# Side-chain replacements in a minibinder against a sterol-binding domain protein

The target was a sterol-binding domain protein from the Bacteroidota/Chlorobiota group.

Target sequence: MPKYTSIPEVLESYKERFLPDQAAGVEGVVQLNLTGEGGGEYYMVIKDGTLEIKEGKHENPTVTVTTSAENWLKINNGEANPMSLMMMGKLKVSGSLPMAMKFQSLFRMG

Starting binder sequence: MLTAKERAEFALDEIQDELGKHFQKNPGDLDDKEIAKRVIRSVIEKLSKKYDVSKKDKDEMLAFFTSMLQ

Predicted structure:
Amino acid sequence: MPKYTSIPEVLESYKERFLPDQAAGVEGVVQLNLTGEGGGEYYMVIKDGTLEIKEGKHENPTVTVTTSAENWLKINNGEANPMSLMMMGKLKVSGSLPMAMKFQSLFRMG
Amino acid sequence: MLTAKERAEFALDEIQDELGKHFQKNPGDLDDKEIAKRVIRSVIEKLSKKYDVSKKDKDEMLAFFTSMLQ
């Protein structure tokens, strides 16, 4: 099983884990704001079954996910449940709940 | 002047803050599905009323937050 130790490693993995078939008809921008050591601001543009990942802050994201870099690594390593983190106040979703839910289905595990 | 979308988004923000405060103080409540459902529903009902959230958007939030207890 893959084990990620940095945010750039996770982001690179999305290119291989992205499921174009699940992205049919999906259009939007997911902003990812990762706090703490090794974090950063990134956004993912999903359109026409494709994925682009860019560094920085999008002007008008469809949904924004905010959490620590540590928690994002745990999620992608299968060590934490994003919904549980949200209920504990450790992950925040702003904007489109349907897009947040759909985003989880756009990538294979691990 | 807030749109329906903006009212739902402001409500969602405060709902998450209030749920986070509750479950941080009472982490065992998240392990009990019936308690967790009651807390979630109570907070969503209160804040949906506060921000005049539509029934459609309220029901969406209820479904979203309670579905994760499956």

All structures and effects on binding described here came from computational prediction, not laboratory measurement.

## Helix 1 and the target's Met86–Val93 stretch

In round 1, p.Phe23Val/p.Gln24Val was predicted to be strongly unfavorable for binding. Val23 still touched target Met87, as the phenylalanine had, and also reached Met88. Val24, however, lost glutamine's packing and backbone hydrogen bond with target Met88. Valine's side chain cannot form that bond, which may have contributed. The starting design remained the incumbent.

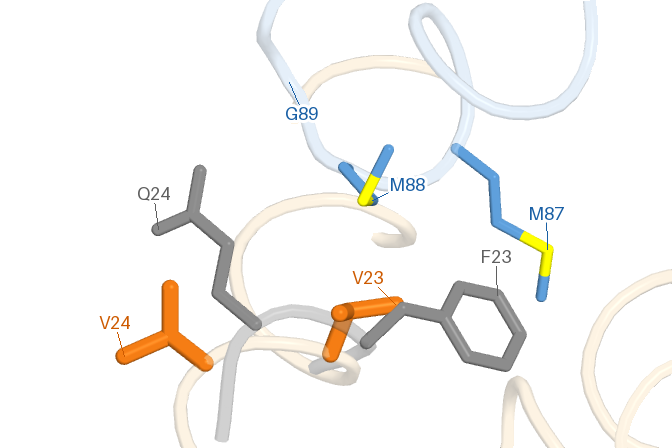
Replacements p.Phe23Val/p.Gln24Val beside target Met87, Met88 and Gly89, with old side chains gray, new ones orange and target residues blue. Here and below, any dashes link polar atoms that lie close in one sampled model; the text follows the consensus of the predictions, so the two can differ.

For p.Glu9Ser/p.Gln16Tyr, in round 2, predicted binding was steady. The short Ser9 gave up glutamate's contact with target Gly95. Tyr16 reproduced glutamine's packing against target Met86, Lys92 and Val93 and its hydrogen bond to the Val93 backbone, which plausibly explained the tolerance. Neither replacement was kept.

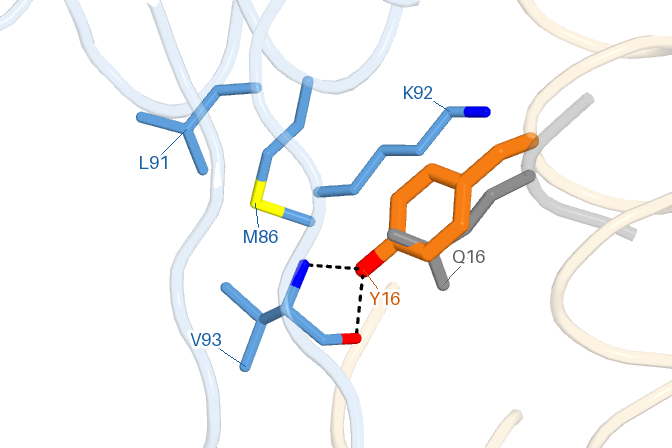
Replacement p.Gln16Tyr with target Met86, Leu91, Lys92 and Val93.

With p.Gly20Leu on helix 1, in round 3, modelled affinity fell sharply. Glycine had only grazed target Met87, Met88 and Gly89. Leucine pressed against the latter two, but binder Gln24 lost its hydrogen bond to target Met88, suggesting that the branched side chain disturbed the fit. Glycine was retained.

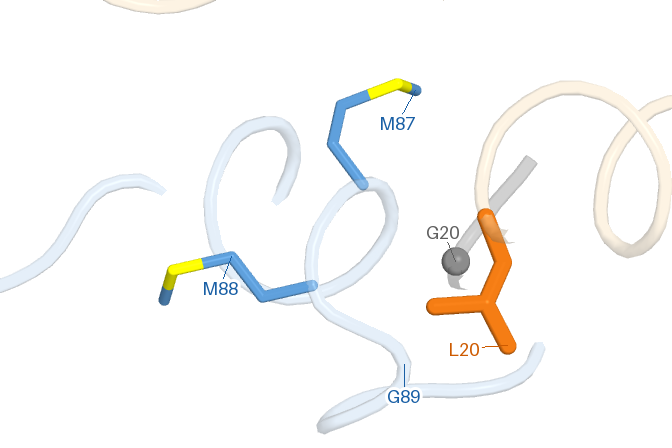
Replacement p.Gly20Leu facing target Met87, Met88 and Gly89.

## Helices 4, 1 and 2 at the methionine-rich surface

Carrying p.Phe64Lys/p.Met68Glu on helix 4, the round 4 complex was predicted to be about as stable as the incumbent. Lys64 kept phenylalanine's contacts with target Leu97 and Met101 but not Met83 or Met86. Glu68 stayed against target Met83, left Met87 and hydrogen-bonded to Asn81. A new backbone hydrogen bond between binder Gly20 and target Met87 may also have offset the lost packing. The pair was not adopted.

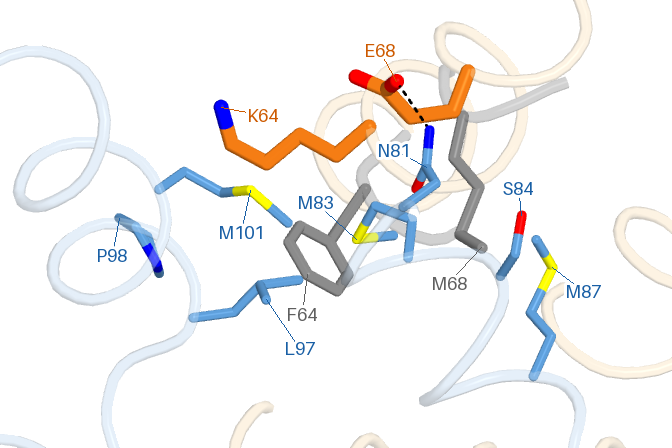
Replacements p.Phe64Lys/p.Met68Glu among target Asn81, Met83, Met87, Leu97 and Met101.

In round 5, p.Gln16Asn/p.Leu30Phe was computed to be highly unfavorable and was discarded. No reliable bound arrangement emerged. Asparagine may have been too short for glutamine's hydrogen bond to target Val93, or phenylalanine too bulky where Leu30, on helix 2, had met target Met87 and Met88.

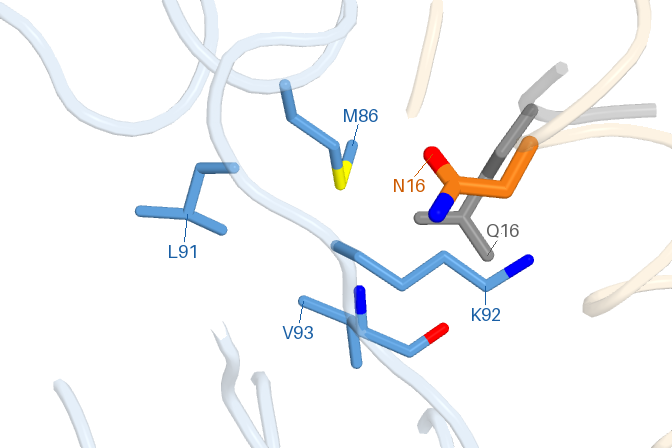
Replacement p.Gln16Asn with target Met86, Leu91, Lys92 and Val93.

For p.Gly20Gln/p.Phe65Met, in round 6, predicted binding was higher, and this design became the incumbent. Gln20 rested on target Gly89; being flexible and polar, it was perhaps easier to accommodate than leucine. Met65, on helix 4, contacted target Met83 and Met87, whereas phenylalanine had contacted Met86 and Met87. A pliable nonpolar chain could suit these methionines, although neither replacement was tested alone.

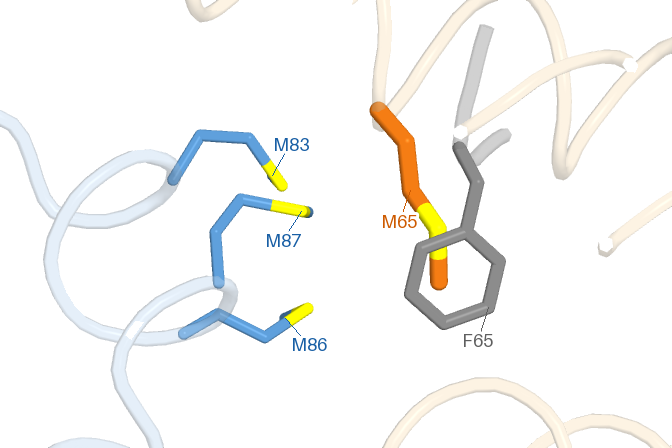
Replacement p.Phe65Met against target Met83, Met86 and Met87.

When the binder carried p.Met68Ala, in round 7, its expected affinity held steady. Alanine lost methionine's contact with target Gln104 but preserved the packing on Met83 and the backbone hydrogen bond to Asn81. A long side chain therefore seemed dispensable near the end of helix 4. The incumbent was unchanged.

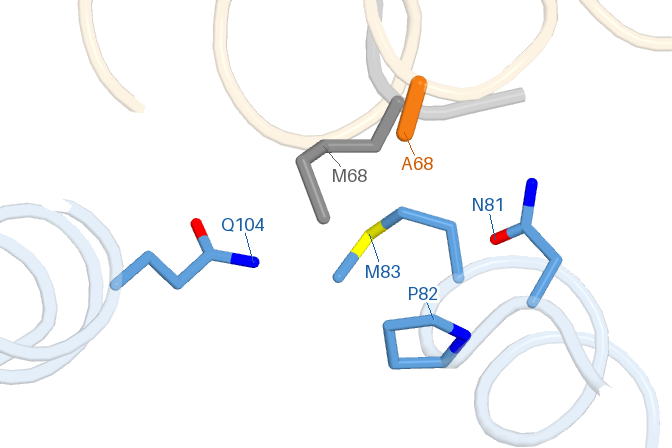
Replacement p.Met68Ala near target Asn81, Pro82, Met83 and Gln104.

## Around target Met87 and Leu97

Carrying p.Leu19Arg on helix 1, the round 8 complex appeared far less stable in the model, and its geometry was uncertain. Leucine had lain against target Met87, so arginine probably forced a charge into a nonpolar environment. Leu19 was kept.

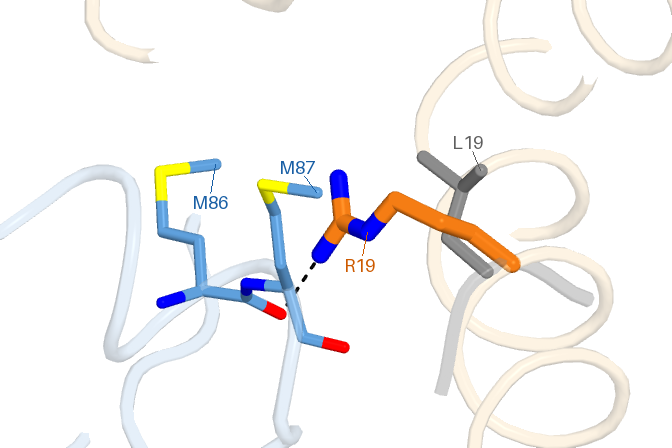
Replacement p.Leu19Arg beside target Met86 and Met87.

In round 9, p.Phe23Tyr/p.Leu30Asp was predicted to be markedly unfavorable and was set aside. Tyr23 added target Met88 to the existing Met87 contact. Asp30 hydrogen-bonded to target Ser84 but lost leucine's hold on Met88, and the salt bridge from binder Asp17 to target Lys92 disappeared. The new hydrogen bond probably could not repay the cost of placing polar groups against Met87.

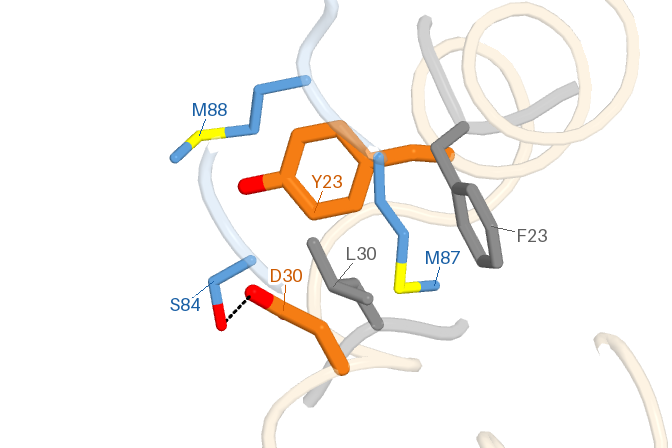
Replacements p.Phe23Tyr/p.Leu30Asp with target Ser84, Met87 and Met88.

For p.Gln16Lys/p.Met65Val, in round 10, computed binding was much lower, and the model could not place the binder with confidence. Lysine would have brought a positive charge near target Lys92, where Gln16 had packed, while valine might not have reached target Met83 and Met87 as methionine had. Either could have been responsible, and neither was kept.

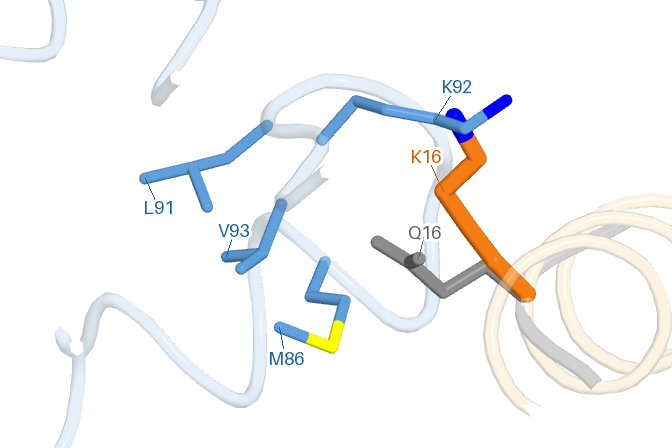
Replacement p.Gln16Lys, overlaid on the earlier design's pose, with target Met86, Leu91, Lys92 and Val93.

With p.Phe64Lys/p.Met68Ile, in round 11, predicted affinity stayed about level. Of phenylalanine's target partners Met83, Leu97 and Met101, Lys64 retained only Met101. Ile68 touched target Asn81 and Met83 without the earlier backbone hydrogen bond. Binder Glu60 and Met65 gained contacts with target Pro98 and Leu97, respectively, perhaps in compensation. The incumbent stood.

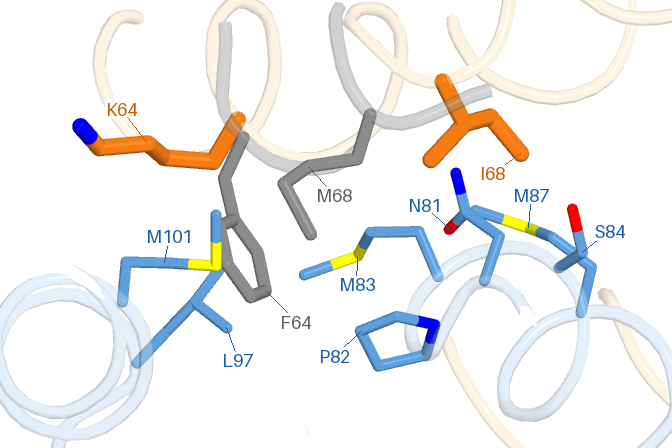
Replacements p.Phe64Lys/p.Met68Ile among target Asn81, Met83, Met87, Leu97 and Met101.

Carrying p.Met61Ala/p.Met65Gln on helix 4, the round 12 complex was modelled as much less stable than the incumbent. Ala61 scarcely reached target Leu97, which methionine had covered, and the polar Gln65 kept target Met87 but lost Met83. Reduced nonpolar packing at one or both sites was the likely cause. Both methionines were retained.

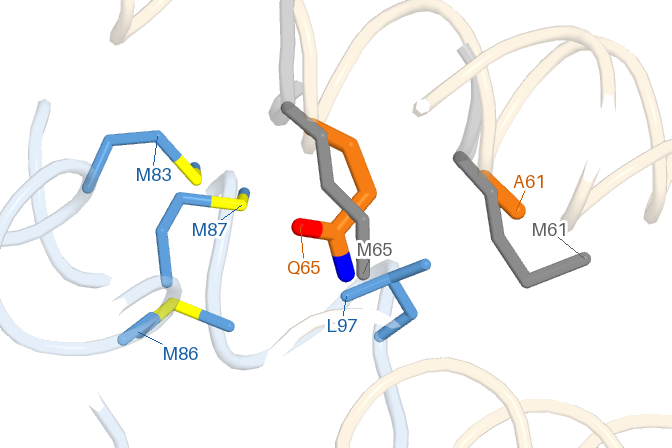
Replacements p.Met61Ala/p.Met65Gln facing target Met83, Met86, Met87 and Leu97.

## Along helix 1 and at the end of helix 4

In round 13, p.Glu9Gln was predicted to be favorable for binding and entered the incumbent. Glutamate had simply rested against target Gly95 in a loop, whereas glutamine also hydrogen-bonded to its backbone. An amide can donate to a backbone carbonyl and a carboxylate cannot, which may explain the gain. Binder Glu60 also picked up target Pro98, and binder Phe64 reached target Val93 and Ala100.

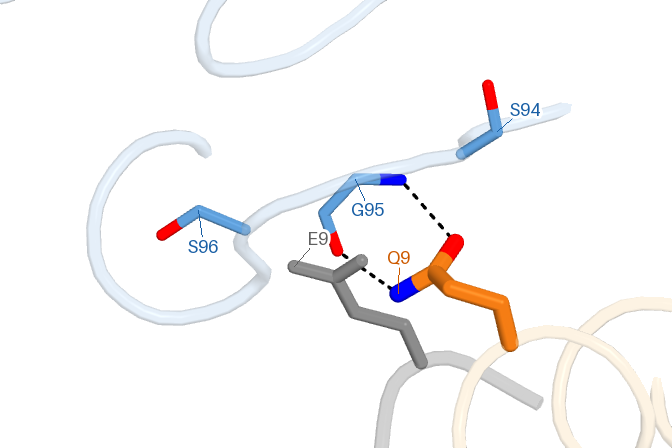
Replacement p.Glu9Gln beside target Ser94, Gly95 and Ser96.

For p.Gln20Gly/p.Met68Ala, in round 14, expected binding was higher, and both replacements were carried forward. The restored glycine only brushed target Met88 and Gly89, where glutamine had packed, while Ala68 maintained the contact with target Met83. Binder Asp13 regained its salt bridge with target Lys92. Since p.Met68Ala had been neutral on an earlier incumbent, closer seating of helix 1 through glycine was a plausible but unproven explanation.

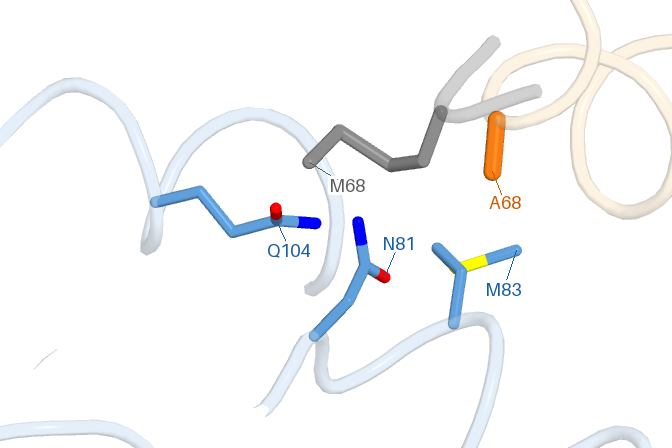
Replacement p.Met68Ala near target Asn81, Met83 and Gln104.

When the binder carried p.Gly20Leu, in round 15, predicted affinity again dropped steeply. Leucine filled the space against target Met88 and Gly89, but binder Asp13 and Gln16 stopped packing on target Lys92, and binder Asp17 lost its salt bridge to it. As in round 3, added local contact seemed to come at the expense of others along helix 1. Gly20 stayed.

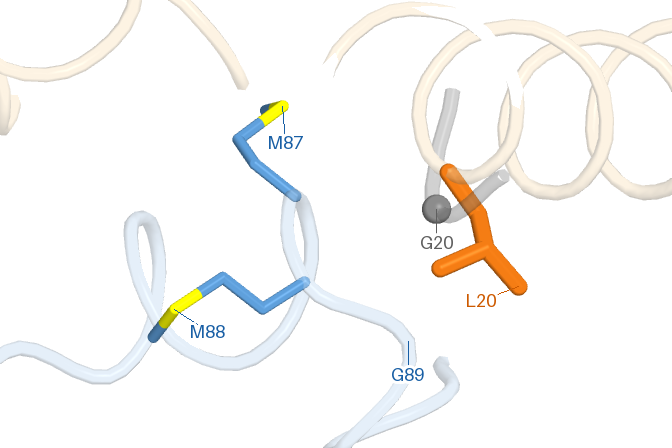
Replacement p.Gly20Leu facing target Met87, Met88 and Gly89.

Carrying p.Leu12Ile/p.Phe23Trp on helix 1, the round 16 complex was predicted to be far less stable, with no dependable binding mode, and was rejected. Leu12 had contacted target Leu97, and Phe23 target Met87. Isoleucine's different branching or tryptophan's larger ring may have spoiled the fit, but no new contacts were available to distinguish them.

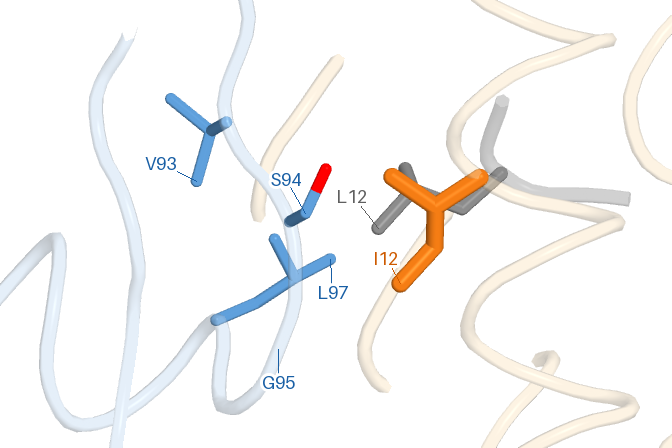
Replacement p.Leu12Ile near target Val93, Ser94, Gly95 and Leu97.

## The assembled interface

The best design came from round 14 and differed from the start by p.Glu9Gln/p.Phe65Met/p.Met68Ala. It was predicted to bind far better than the starting design, with a confidently modelled interface.

Final binder sequence: MLTAKERAQFALDEIQDELGKHFQKNPGDLDDKEIAKRVIRSVIEKLSKKYDVSKKDKDEMLAFMTSALQ

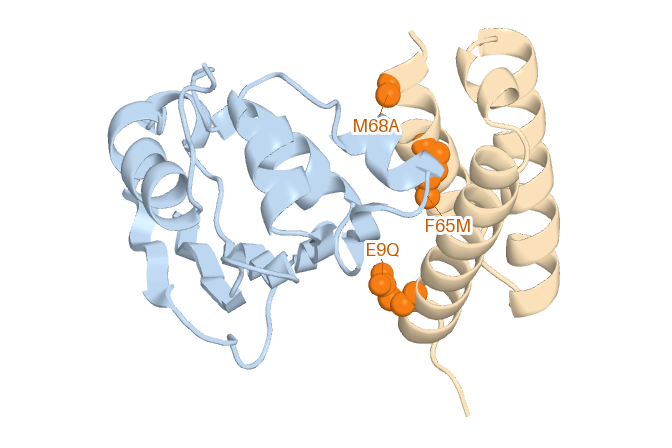
The final complex, with the target pale blue, the binder pale orange and side chains differing from the start as orange spheres.

The predictions favored nonpolar cover for two target patches: binder Leu19, Phe23, Leu30, Ile40 and Met65 around target Met87, and binder Leu12 and Met61 on target Leu97. Binder Phe64 spanned the patches, yet lysine was tolerated there in paired replacements. Binder position 68 accepted varied side chains, and alanine sufficed.

Along helix 1, the models favored side chains able to hydrogen-bond to the target backbone: binder Gln9 to target Gly95, Gln16 to Val93 and Gln24 to Met88. Tyrosine also served at position 16 in a paired replacement. Binder Asp13 and Asp17 supplied negative charge opposite target Lys92, and glycine suited position 20, although glutamine was accommodated.

The clearest things to avoid, according to the predictions, were arginine at binder position 19 and leucine at 20. Evidence from paired replacements, and thus less certain, also argued against shortening or adding positive charge at 16, replacing Phe23 or Leu30, removing the amide at 24, and using small or polar residues at 61 and 65.